Antibody Fv designs against a Clostridium DUF3006 domain-containing protein

The starting design is an antibody Fv that sits on a largely helical face of a DUF3006 domain-containing protein from Clostridium. All structures and binding outcomes here are computed predictions, not experimental observations.

Target sequence: MIILNEIVKHDIFGLGIITEVQDHRITVKFEDEIEIKIFLYPEAFEKYLIAANPEIESYVLDELRIKKEQMQLELEEKERESDELKEKIEKISNVKKKRVTKSRKK

Starting design: VH: EVQLVQSGRGLVRPGGSLRLSCAASGFTSNTLYMSWVRQGPGMGLEWVSTIRLVGGRTYYVDSVKGRFTISRDNSKDTLFLHMTSLRAEDTAVYYCAKLPTGGYSGRDSDSWGQGTLVTVSS VL: DIVMTQSPSTLSASVGDRVTITCRASQSIFLFLAWYQQKPGKAPKLLMYKASSLHTGVPSRFSGSGSGTEFTLTISSLQTDDFATYYCQKDYFGPITFGPGTKVEIK

In silico complex, binder last:
Amino acid sequence: MIILNEIVKHDIFGLGIITEVQDHRITVKFEDEIEIKIFLYPEAFEKYLIAANPEIESYVLDELRIKKEQMQLELEEKERESDELKEKIEKISNVKKKRVTKSRKK
Amino acid sequence: EVQLVQSGRGLVRPGGSLRLSCAASGFTSNTLYMSWVRQGPGMGLEWVSTIRLVGGRTYYVDSVKGRFTISRDNSKDTLFLHMTSLRAEDTAVYYCAKLPTGGYSGRDSDSWGQGTLVTVSS
Amino acid sequence: DIVMTQSPSTLSASVGDRVTITCRASQSIFLFLAWYQQKPGKAPKLLMYKASSLHTGVPSRFSGSGSGTEFTLTISSLQTDDFATYYCQKDYFGPITFGPGTKVEIK
């Protein structure tokens, strides 16, 4: 993995090294921390991590951008589905309202 | 090729505020950072601030922290530097710039605005 | 923070001279150093990135070397277009930092 063994900085934990990359997670060993820390990848680079090597920073930011774009598309699709369902429910409610009114008149 | 066009010059008194703008001719996905770099009269180049276009994380030289804010508009084609509590030592030509990022994936070029003169004097 | 220095601060030279400018970092920045040229009244221009990679369109008389903490920019045969100020710039970890500059003047 291109990011394995790369130096990163965390605002709170300071300097660390990426020691494991697995699926959507990275493991970082920080200089002053006894326990390893596990972060979401690439999301952690949005707010918490900076890579020291500018080539690695570029790589992780590209992956972050791509993932953020995919998540936005998925959110927009869910919003469309919810709006469509809401419209269907409103149409059903209006039909039931008309049936009740017509029955009373006769 | 990104073209950068900056706002005109500004004259302010100490303690005043000014907002610089820098219009880009279209960022590509290849643009990761935008920066402000200033140069005082007869002085060298000093980095001022950078914004990371993915996520909007910002960075500042210590001398401007708490006084300057780098930002980007909703269209994401205009960069701003909002300056407050201005001091005489802030007098400089301010450049907006796209600087290389180690040369990875074709990020081996620079673009600079024409510069905006900011004069802080009583 | 990593401090960048340059030497000399000013250099007088004649056309045809071999000119060498040194940039030093207070800590290793590996290869992540860029060189810029600036003429009076103009924005800087990139010359080199990653210590020794020549930017497109820059004449081959410019070359760069070094790694870690010491870097050099060399102009093999100075030309009239080369009288300018030269800045190194760190592109490694933490804030971007420019060196103080080296002014190359006509002798």
């Amino acid at each position: 993995m291109i990011i394995l063994n790369e130096i990163v900085k965390h605002d709170i934990f300071g300097l660390g090294i990426i020691t494991e990359v697995q699926d959507h997670r990275i493991t970082v060993k920080f200089e002053d921390e006894i326990e390893i820390k596990i972060f979401l990848y690439p999301e952690a680079f949005e707010k918490y991590l900076i890579a020291a090597n500018p080539e690695i920073e570029s790589y992780v930011l590209d992956e972050l951008r791509i993932k953020k774009e995919q998540m936005q598309l998925e959110l927009e699709e869910k919003e469309r589905e919810s709006d469509e369902l809401k419209e269907k429910i409103e149409k059903i409610s209006n039909v039931k309202k008309k049936r009740v009114t017509k029955s009373r008149k006769k | 090729e990104v073209q950068l066009v900056q706002s005109g010059r500004g004259l302010v008194r100490p303690g005043g505020s000014l907002r610089l703008s820098c219009a880009a001719s279209g960022f590509t996905s290849n643009t990761l950072y935008m920066s402000w770099v200033r140069q005082g009269p007869g002085m060298g180049l000093e980095w001022v601030s950078t914004i990371r276009l993915v996520g909007g994380r910002t960075y500042y030289v210590d001398s401007v922290k708490g006084r300057f804010t780098i930002s980007r508009d909703n269209s994401k084609d205009t960069l701003f530097l909002h300056m407050t509590s201005l001091r005489a030592e802030d007098t400089a030509v301010y450049y907006c710039a796209k600087l290389p990022t180690g040369g990875y994936s074709g990020r081996d070029s620079d673009s600079w605005g024409q510069g905006t003169l900011v004069t802080v004097s009583s | 923070d990593i401090v960048m220095t340059q030497s000399p601060s000013t250099l007088s030279a004649s056309v045809g001279d071999r000119v060498t400018i040194t940039c030093r970092a207070s800590q290793s920045i590996f290869l992540f150093l860029a060189w810029y040229q600036q003429k009076p009244g103009k924005a800087p221009k990139l010359l080199m990135y990653k210590a020794s990679s020549l930017h497109t369109g820059v004449p081959s008389r410019f070359s760069g070397s070094g790694s870690g903490t010491e870097f050099t920019l060399t102009i093999s045969s100075l030309q009239t277009d080369d009288f300018a100020t030269y800045y190194c710039q760190k592109d490694y970890f933490g804030p971007i930092t420019f060196g103080p500059g080296t002014k190359v003047e006509i002798k």

Numbering is sequential along each chain and follows no antibody scheme. The heavy-chain loops gather around the target helix that runs through Glu57, Ser58, Leu61, Asp62 and Arg65, and reach across to target Asp11 and Ile50. The light-chain loops cover the start of that helix and the loop before it, from target Ala51 to Glu55. Each candidate is made from the running best and compared with it, beginning with this design.

Candidate 1 is heavy-chain Leu32→Tyr in CDR-H1, where the leucine rests against target Ser58. Upon this change, the complex is predicted to form less readily, and the starting design stays. The Fv takes a different pose, with the tyrosine against target Asp11 and Ile12. The larger ring may not fit the original arrangement with the rest of the binder unchanged.

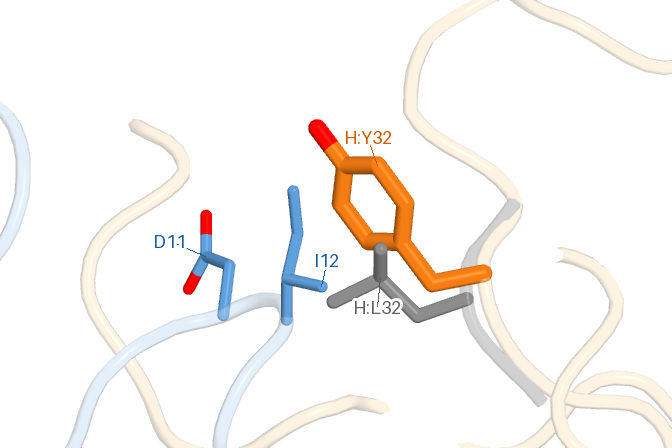
Heavy-chain Leu32→Tyr near target Asp11 and Ile12, with the old binder laid onto the new pose, the old side chain gray, the new one orange and target residues blue. These views use one predicted model apiece and draw its polar contacts as dashes; some don't hold up in repeat predictions, and the text doesn't count them.

Candidate 2 is light-chain Phe32→Val/Asp91→Asn. The CDR-L1 phenylalanine lies against target Asn53 and Pro54, and the CDR-L3 aspartate also touches Pro54. The pair is predicted to be very unfavorable for binding and is dropped. No reliable pose emerges. Valine probably covers the proline less well than an aromatic ring does, but its effect cannot be separated from the loss of the aspartate's charge.

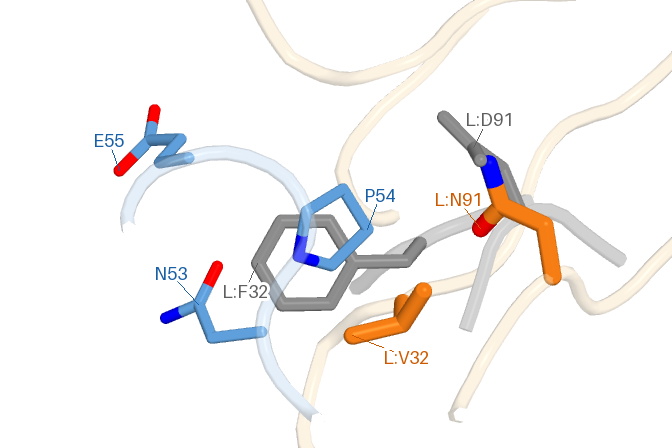
Light-chain Phe32→Val/Asp91→Asn with target Asn53, Pro54 and Glu55.

Candidate 3 is heavy-chain Leu32→Lys/Tyr59→Leu, replacing the leucine on target Ser58 and a CDR-H2 tyrosine that grazes target Ile50. Under these changes, computed binding is far worse, and neither is kept. The Fv cannot be placed with confidence. The modest old contacts do not explain so large a loss, though the tyrosine may help support its own loop.

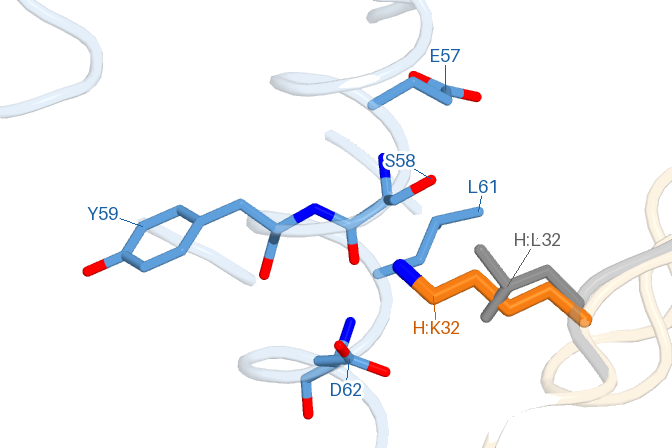
Heavy-chain Leu32→Lys, laid onto the earlier pose, near target Ser58, Leu61 and Asp62.

Candidate 4 is heavy-chain Leu32→Lys/Arg107→Asn. Both old residues touch target Ser58, and the CDR-H3 arginine forms a salt bridge with target Asp62 while lying near the like charge of target Arg65. The complex is predicted to form about as readily as before, so the starting design remains the running best. The lysine hydrogen-bonds to target Ser58, lies along it and Leu61, and pairs with Asp62. The asparagine makes no lasting contact, and heavy-chain Tyr104 leaves target Glu55. One salt bridge to Asp62 seems to stand in for the other.

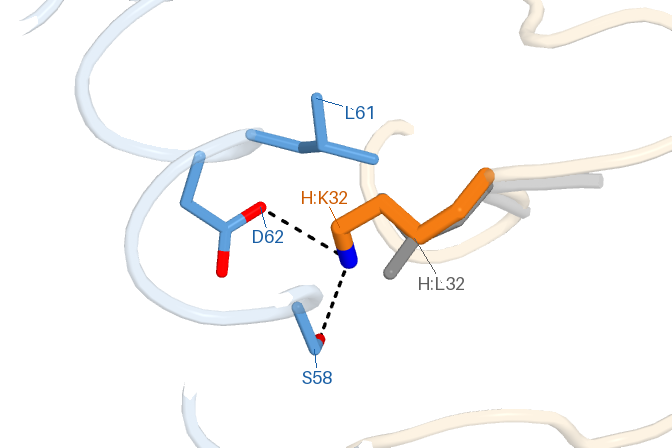
Heavy-chain Leu32→Lys with target Ser58, Leu61 and Asp62.

Candidate 5 is heavy-chain Gly55→Asn, at a CDR-H2 position that only brushes target Glu46. The change is computed to be strongly unfavorable for binding and is discarded. There is no dependable pose to inspect. Glycine allows backbone angles that are costly for most residues, and this loop may rely on that freedom.

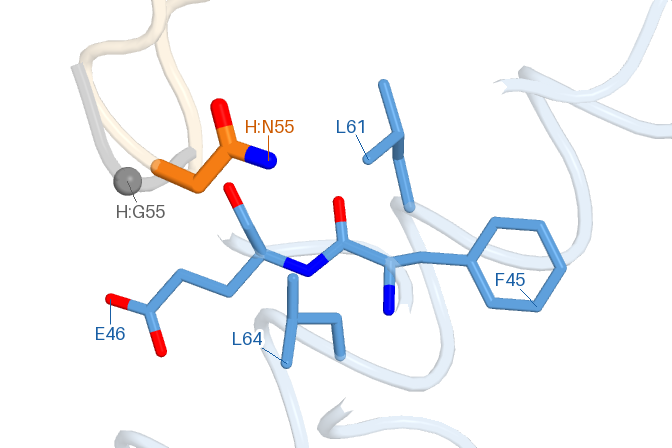
Heavy-chain Gly55→Asn, laid onto the earlier pose, near target Phe45, Glu46, Leu61 and Leu64.

Candidate 6 is heavy-chain Tyr104→Val/light-chain Phe93→Gly. The CDR-H3 tyrosine lies across target Glu55, Ser58 and Tyr59. The CDR-L3 phenylalanine nestles among target Val8, Lys9, Leu15, Ala51 and Ala52, with a backbone-to-backbone hydrogen bond to Ala52. Under these changes, predicted binding is worse, and both rings stay. Glycine keeps only the backbone bond, and valine has no stable contact. Heavy-chain Arg107 also loses target Ser58 and Asp62, and heavy-chain Val54 loses target Arg65. Reduced aromatic packing is a likely cause, though each ring's share is unknown.

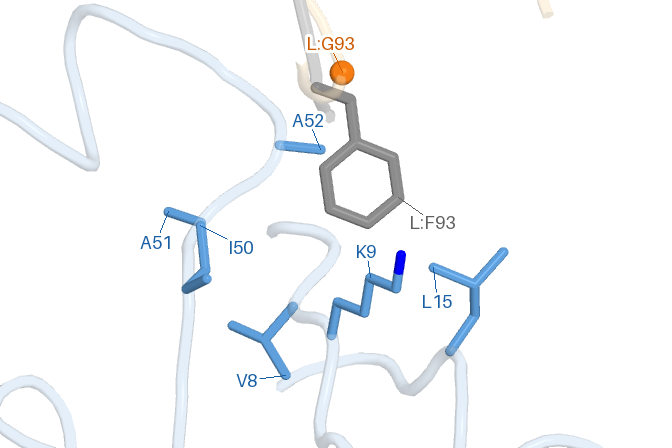
Light-chain Phe93→Gly with target Val8, Lys9, Leu15, Ile50, Ala51 and Ala52.

Candidate 7 is heavy-chain Tyr33→His in CDR-H1, where the tyrosine hydrogen-bonds to target Glu57. Upon this change, the complex is expected to form far less readily, so the tyrosine is retained. The pose is uncertain. Histidine can donate a hydrogen bond, but it is probably too short to reach the same carboxylate.

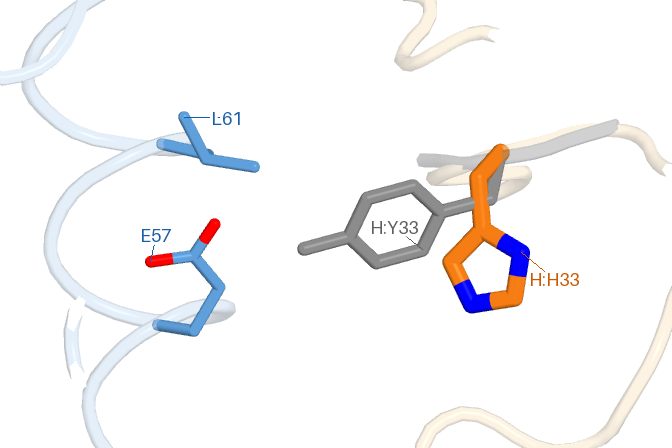
Heavy-chain Tyr33→His, laid onto the earlier pose, near target Glu57 and Leu61.

Candidate 8 is heavy-chain Leu32→Tyr/Arg57→Phe. The leucine touches target Ser58, while the CDR-H2 arginine pairs with target Asp11, hydrogen-bonds to the Lys47 backbone and leans on Ile50. The combination is predicted to be favorable for binding and becomes the running best. The tyrosine lies against target Leu61 and Asp62 and hydrogen-bonds to Asp62 and Arg65, and the phenylalanine rests on target Lys47 and Ile50. Heavy-chain Tyr33 adds packing against target Glu57, and heavy-chain Arg52 gains target Ile50 and the Glu46 backbone. Heavy-chain Val54 gives up target Leu64 and Arg65, and heavy-chain Arg107 leaves Ser58. Since Leu32→Tyr alone fares worse, the change at heavy-chain position 57 may let the Fv settle where the tyrosine can use both its ring and its hydroxyl.

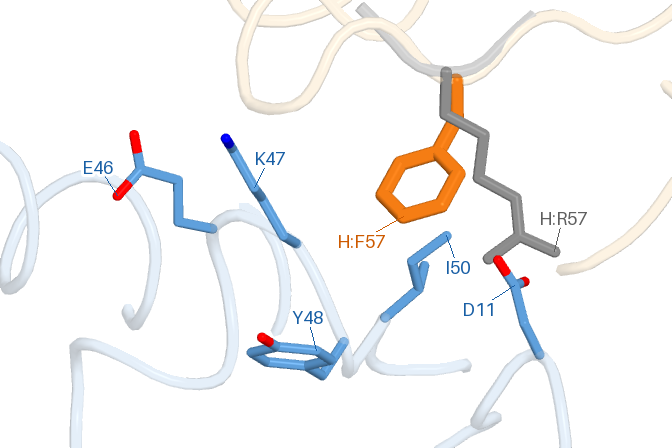
Heavy-chain Arg57→Phe near target Asp11, Lys47 and Ile50, with the old binder laid onto the new pose.

Candidate 9 is heavy-chain Tyr33→Ser. In the running best, this tyrosine both hydrogen-bonds to target Glu57 and presses against it. Under this change, modelled binding is far worse, and the serine is not kept. No trustworthy pose is found. Serine has a hydroxyl too, but presumably holds it too near the backbone to reach the glutamate.

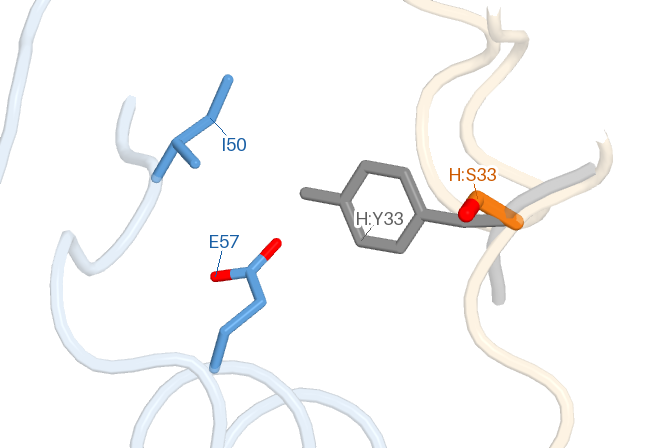
Heavy-chain Tyr33→Ser, laid onto the earlier pose, near target Ile50 and Glu57.

Candidate 10 is heavy-chain Tyr33→Thr/light-chain Phe32→Trp, replacing the partner of target Glu57 and the ring that now covers target Asn53, Pro54 and Glu55. With both changes, the complex is predicted to form far less readily, and the running best stands. The placement of the Fv is unresolved. Given the earlier replacements, losing the tyrosine could explain this alone, so little can be concluded about tryptophan.

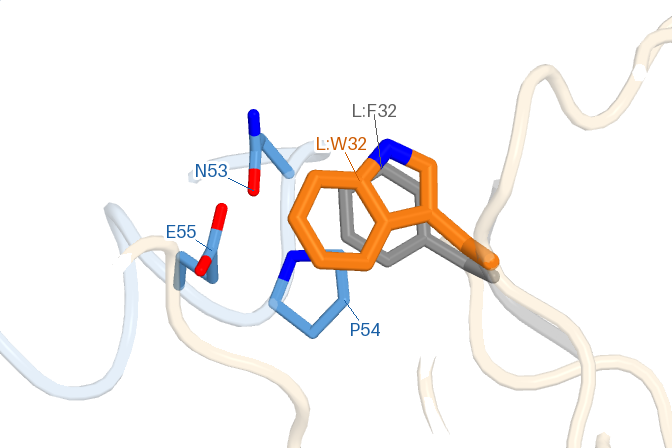
Light-chain Phe32→Trp, laid onto the earlier pose, near target Asn53, Pro54 and Glu55.

Candidate 11 is heavy-chain Tyr33→Lys, putting a positive charge where the tyrosine meets target Glu57. The change is computed to be highly unfavorable for binding and is set aside. The Fv adopts another pose, in which the lysine has no consistent target partner. An opposite charge on a flexible chain apparently cannot replace a rigid ring that holds a hydroxyl in place.

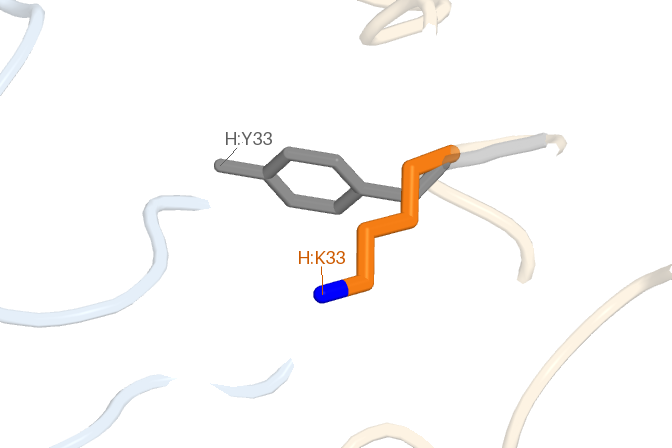
Heavy-chain Tyr33→Lys, with the old binder laid onto the new pose and no target residue near enough to draw.

Candidate 12 is heavy-chain Arg52→Val in CDR-H2. The arginine hydrogen-bonds to the target backbone at Phe45, Glu46 and Leu49, lies against Ile50 and Leu61, and forms a salt bridge with Glu57. Under this change, predicted binding is far worse, and the arginine stays. No convincing pose results, probably because valine offers neither the reach, the charge nor the side-chain donors that this site calls for.

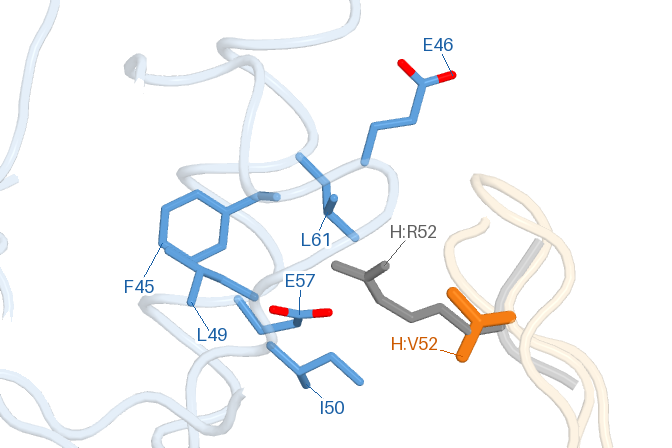
Heavy-chain Arg52→Val, laid onto the earlier pose, near target Phe45, Glu46, Leu49 and Glu57.

Candidate 13 is heavy-chain Asn30→Thr/Gly55→Asp. The CDR-H1 asparagine skims target Asp62 and Arg65, and the glycine skims target Glu46. Upon these changes, the complex is expected to form much less readily, and neither is carried forward. The pose is again uncertain. Loss of the glycine is the likelier cause, given candidate 5, and repulsion from Glu46 could add to it, but the threonine is not tested alone.

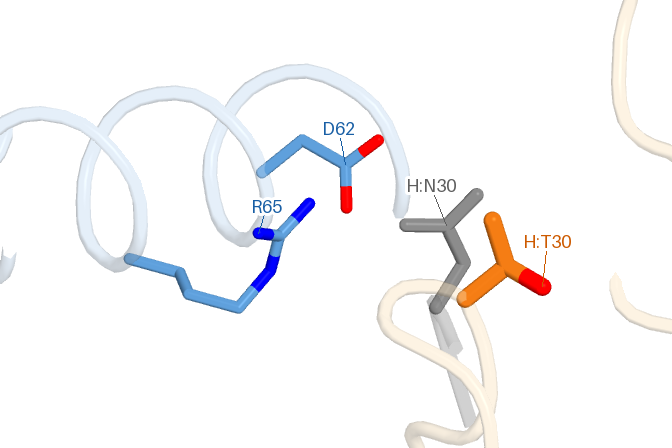
Heavy-chain Asn30→Thr, laid onto the earlier pose, near target Asp62 and Arg65.

Candidate 14 is heavy-chain Thr31→Ile, at a CDR-H1 position with no persistent target contact. The change is predicted to be favorable for binding and joins the running best. Isoleucine does not engage the target either. Elsewhere, heavy-chain Arg107 settles onto target Ser58 and pairs with Asp62, close to the like charge of Arg65, while heavy-chain Tyr104 loses its contacts with Asp62. Direct contacts do not explain the gain, which may come from a shift in the neighboring loops.

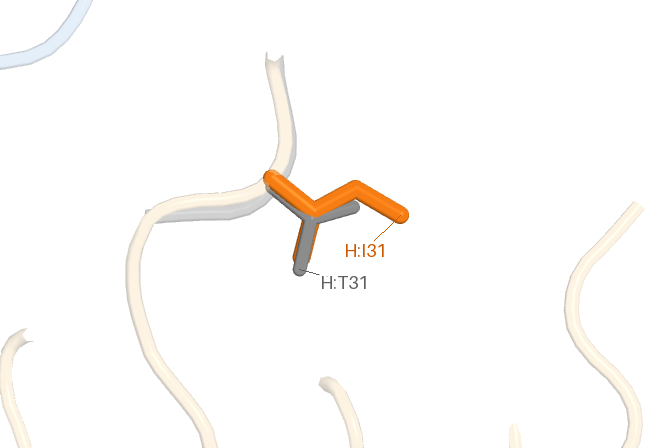
Heavy-chain Thr31→Ile, with no target residue near enough to draw.

Candidate 15 applies heavy-chain Gly55→Asn to this running best, where the glycine still just reaches target Glu46. Under this change, computed binding is far worse, and the glycine is retained. The asparagine touches Glu46 and hydrogen-bonds to its backbone, but heavy-chain Phe57 comes off target Lys47 and Ile50, and heavy-chain Arg52 comes off Leu61. A side chain here seems to distort CDR-H2 at a cost greater than the new bond repays, which fits the other replacements of this glycine.

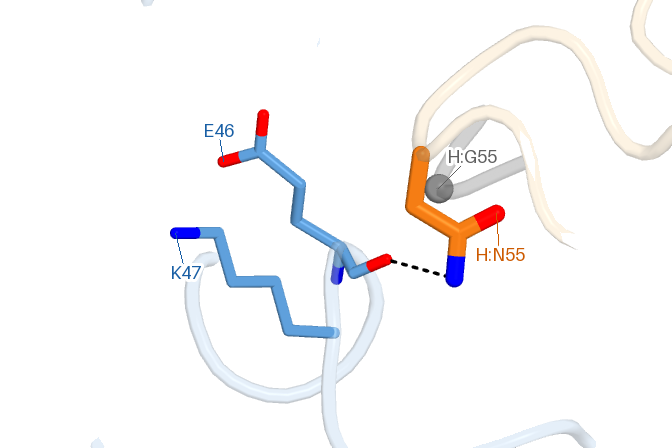
Heavy-chain Gly55→Asn with target Glu46 and Lys47.

Candidate 16 is heavy-chain Phe57→Lys/light-chain Gly94→Thr. The phenylalanine rests on target Lys47 and Ile50, and the CDR-L3 glycine has no regular target contact. Upon these changes, the complex is predicted to form more readily, and both enter the running best. The lysine stays against target Ile50 and restores the salt bridge to Asp11 that the original arginine made. The threonine finds no steady partner, although light-chain Asp91 regains target Pro54. The salt bridge is a plausible cause, but the threonine may also help by shaping its loop.

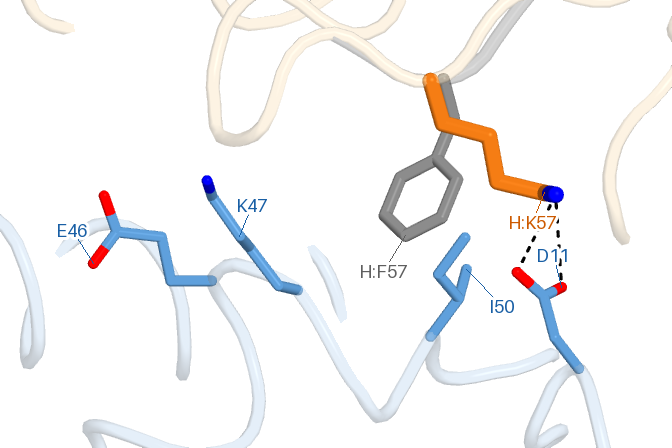
Heavy-chain Phe57→Lys with target Asp11, Glu46, Lys47 and Ile50.

Candidate 17 is heavy-chain Arg52→His, replacing the arginine that links target Glu57 to the backbone of Phe45, Glu46 and Leu49. The change is predicted to be very unfavorable for binding and is dropped. The Fv has no well-defined placement. Histidine is shorter and mostly uncharged, so, like valine, it probably cannot span these partners.

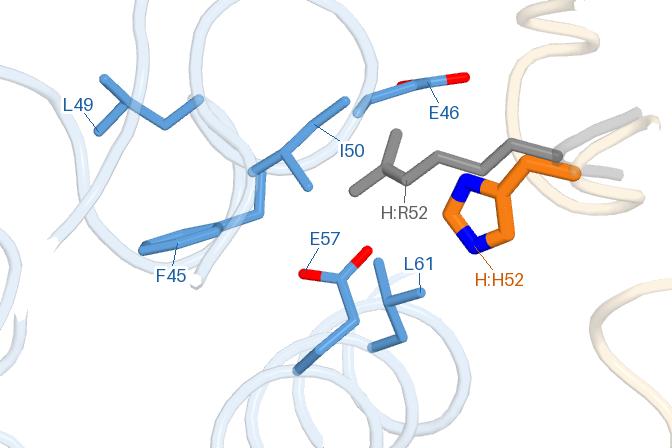
Heavy-chain Arg52→His, laid onto the earlier pose, near target Phe45, Glu46, Leu49 and Glu57.

The best design overall is candidate 16, which differs from the start by heavy-chain Thr31→Ile/Leu32→Tyr/Arg57→Lys and light-chain Gly94→Thr. Its predicted binding is far better than that of the starting design, and its interface is modelled with confidence.

Final design: VH: EVQLVQSGRGLVRPGGSLRLSCAASGFTSNIYYMSWVRQGPGMGLEWVSTIRLVGGKTYYVDSVKGRFTISRDNSKDTLFLHMTSLRAEDTAVYYCAKLPTGGYSGRDSDSWGQGTLVTVSS VL: DIVMTQSPSTLSASVGDRVTITCRASQSIFLFLAWYQQKPGKAPKLLMYKASSLHTGVPSRFSGSGSGTEFTLTISSLQTDDFATYYCQKDYFTPITFGPGTKVEIK

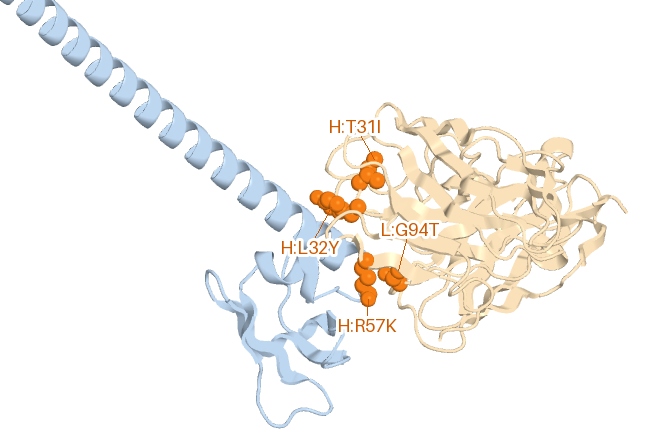
The whole final complex, with the target pale blue, the binder pale orange and the side chains that differ from the start as orange spheres.

For this target, the predictions favor a binder anchored around target Glu57. Heavy-chain Arg52 supplies a long, positive side chain that also bonds to the target backbone, and heavy-chain Tyr33 supplies a hydroxyl on a rigid ring. They also favor tyrosine at heavy-chain position 32, against target Leu61, Asp62 and Arg65, though only in designs where heavy-chain Arg57 is replaced. Lysine at position 57 suits target Asp11 and Ile50, and a positive partner for target Asp62, here heavy-chain Arg107, appears useful. Aromatic rings seem worth keeping at heavy-chain Tyr104 on the helix, light-chain Phe32 over target Pro54, and light-chain Phe93 by target Leu15 and Ala52, although that evidence comes from paired changes. Heavy-chain Ile31, and possibly light-chain Thr94, appear to help indirectly.

The predictions argue against replacing heavy-chain Tyr33 or Arg52, even with residues that keep part of their chemistry, against adding a side chain at heavy-chain Gly55, and against trading the interface's aromatic rings for small side chains.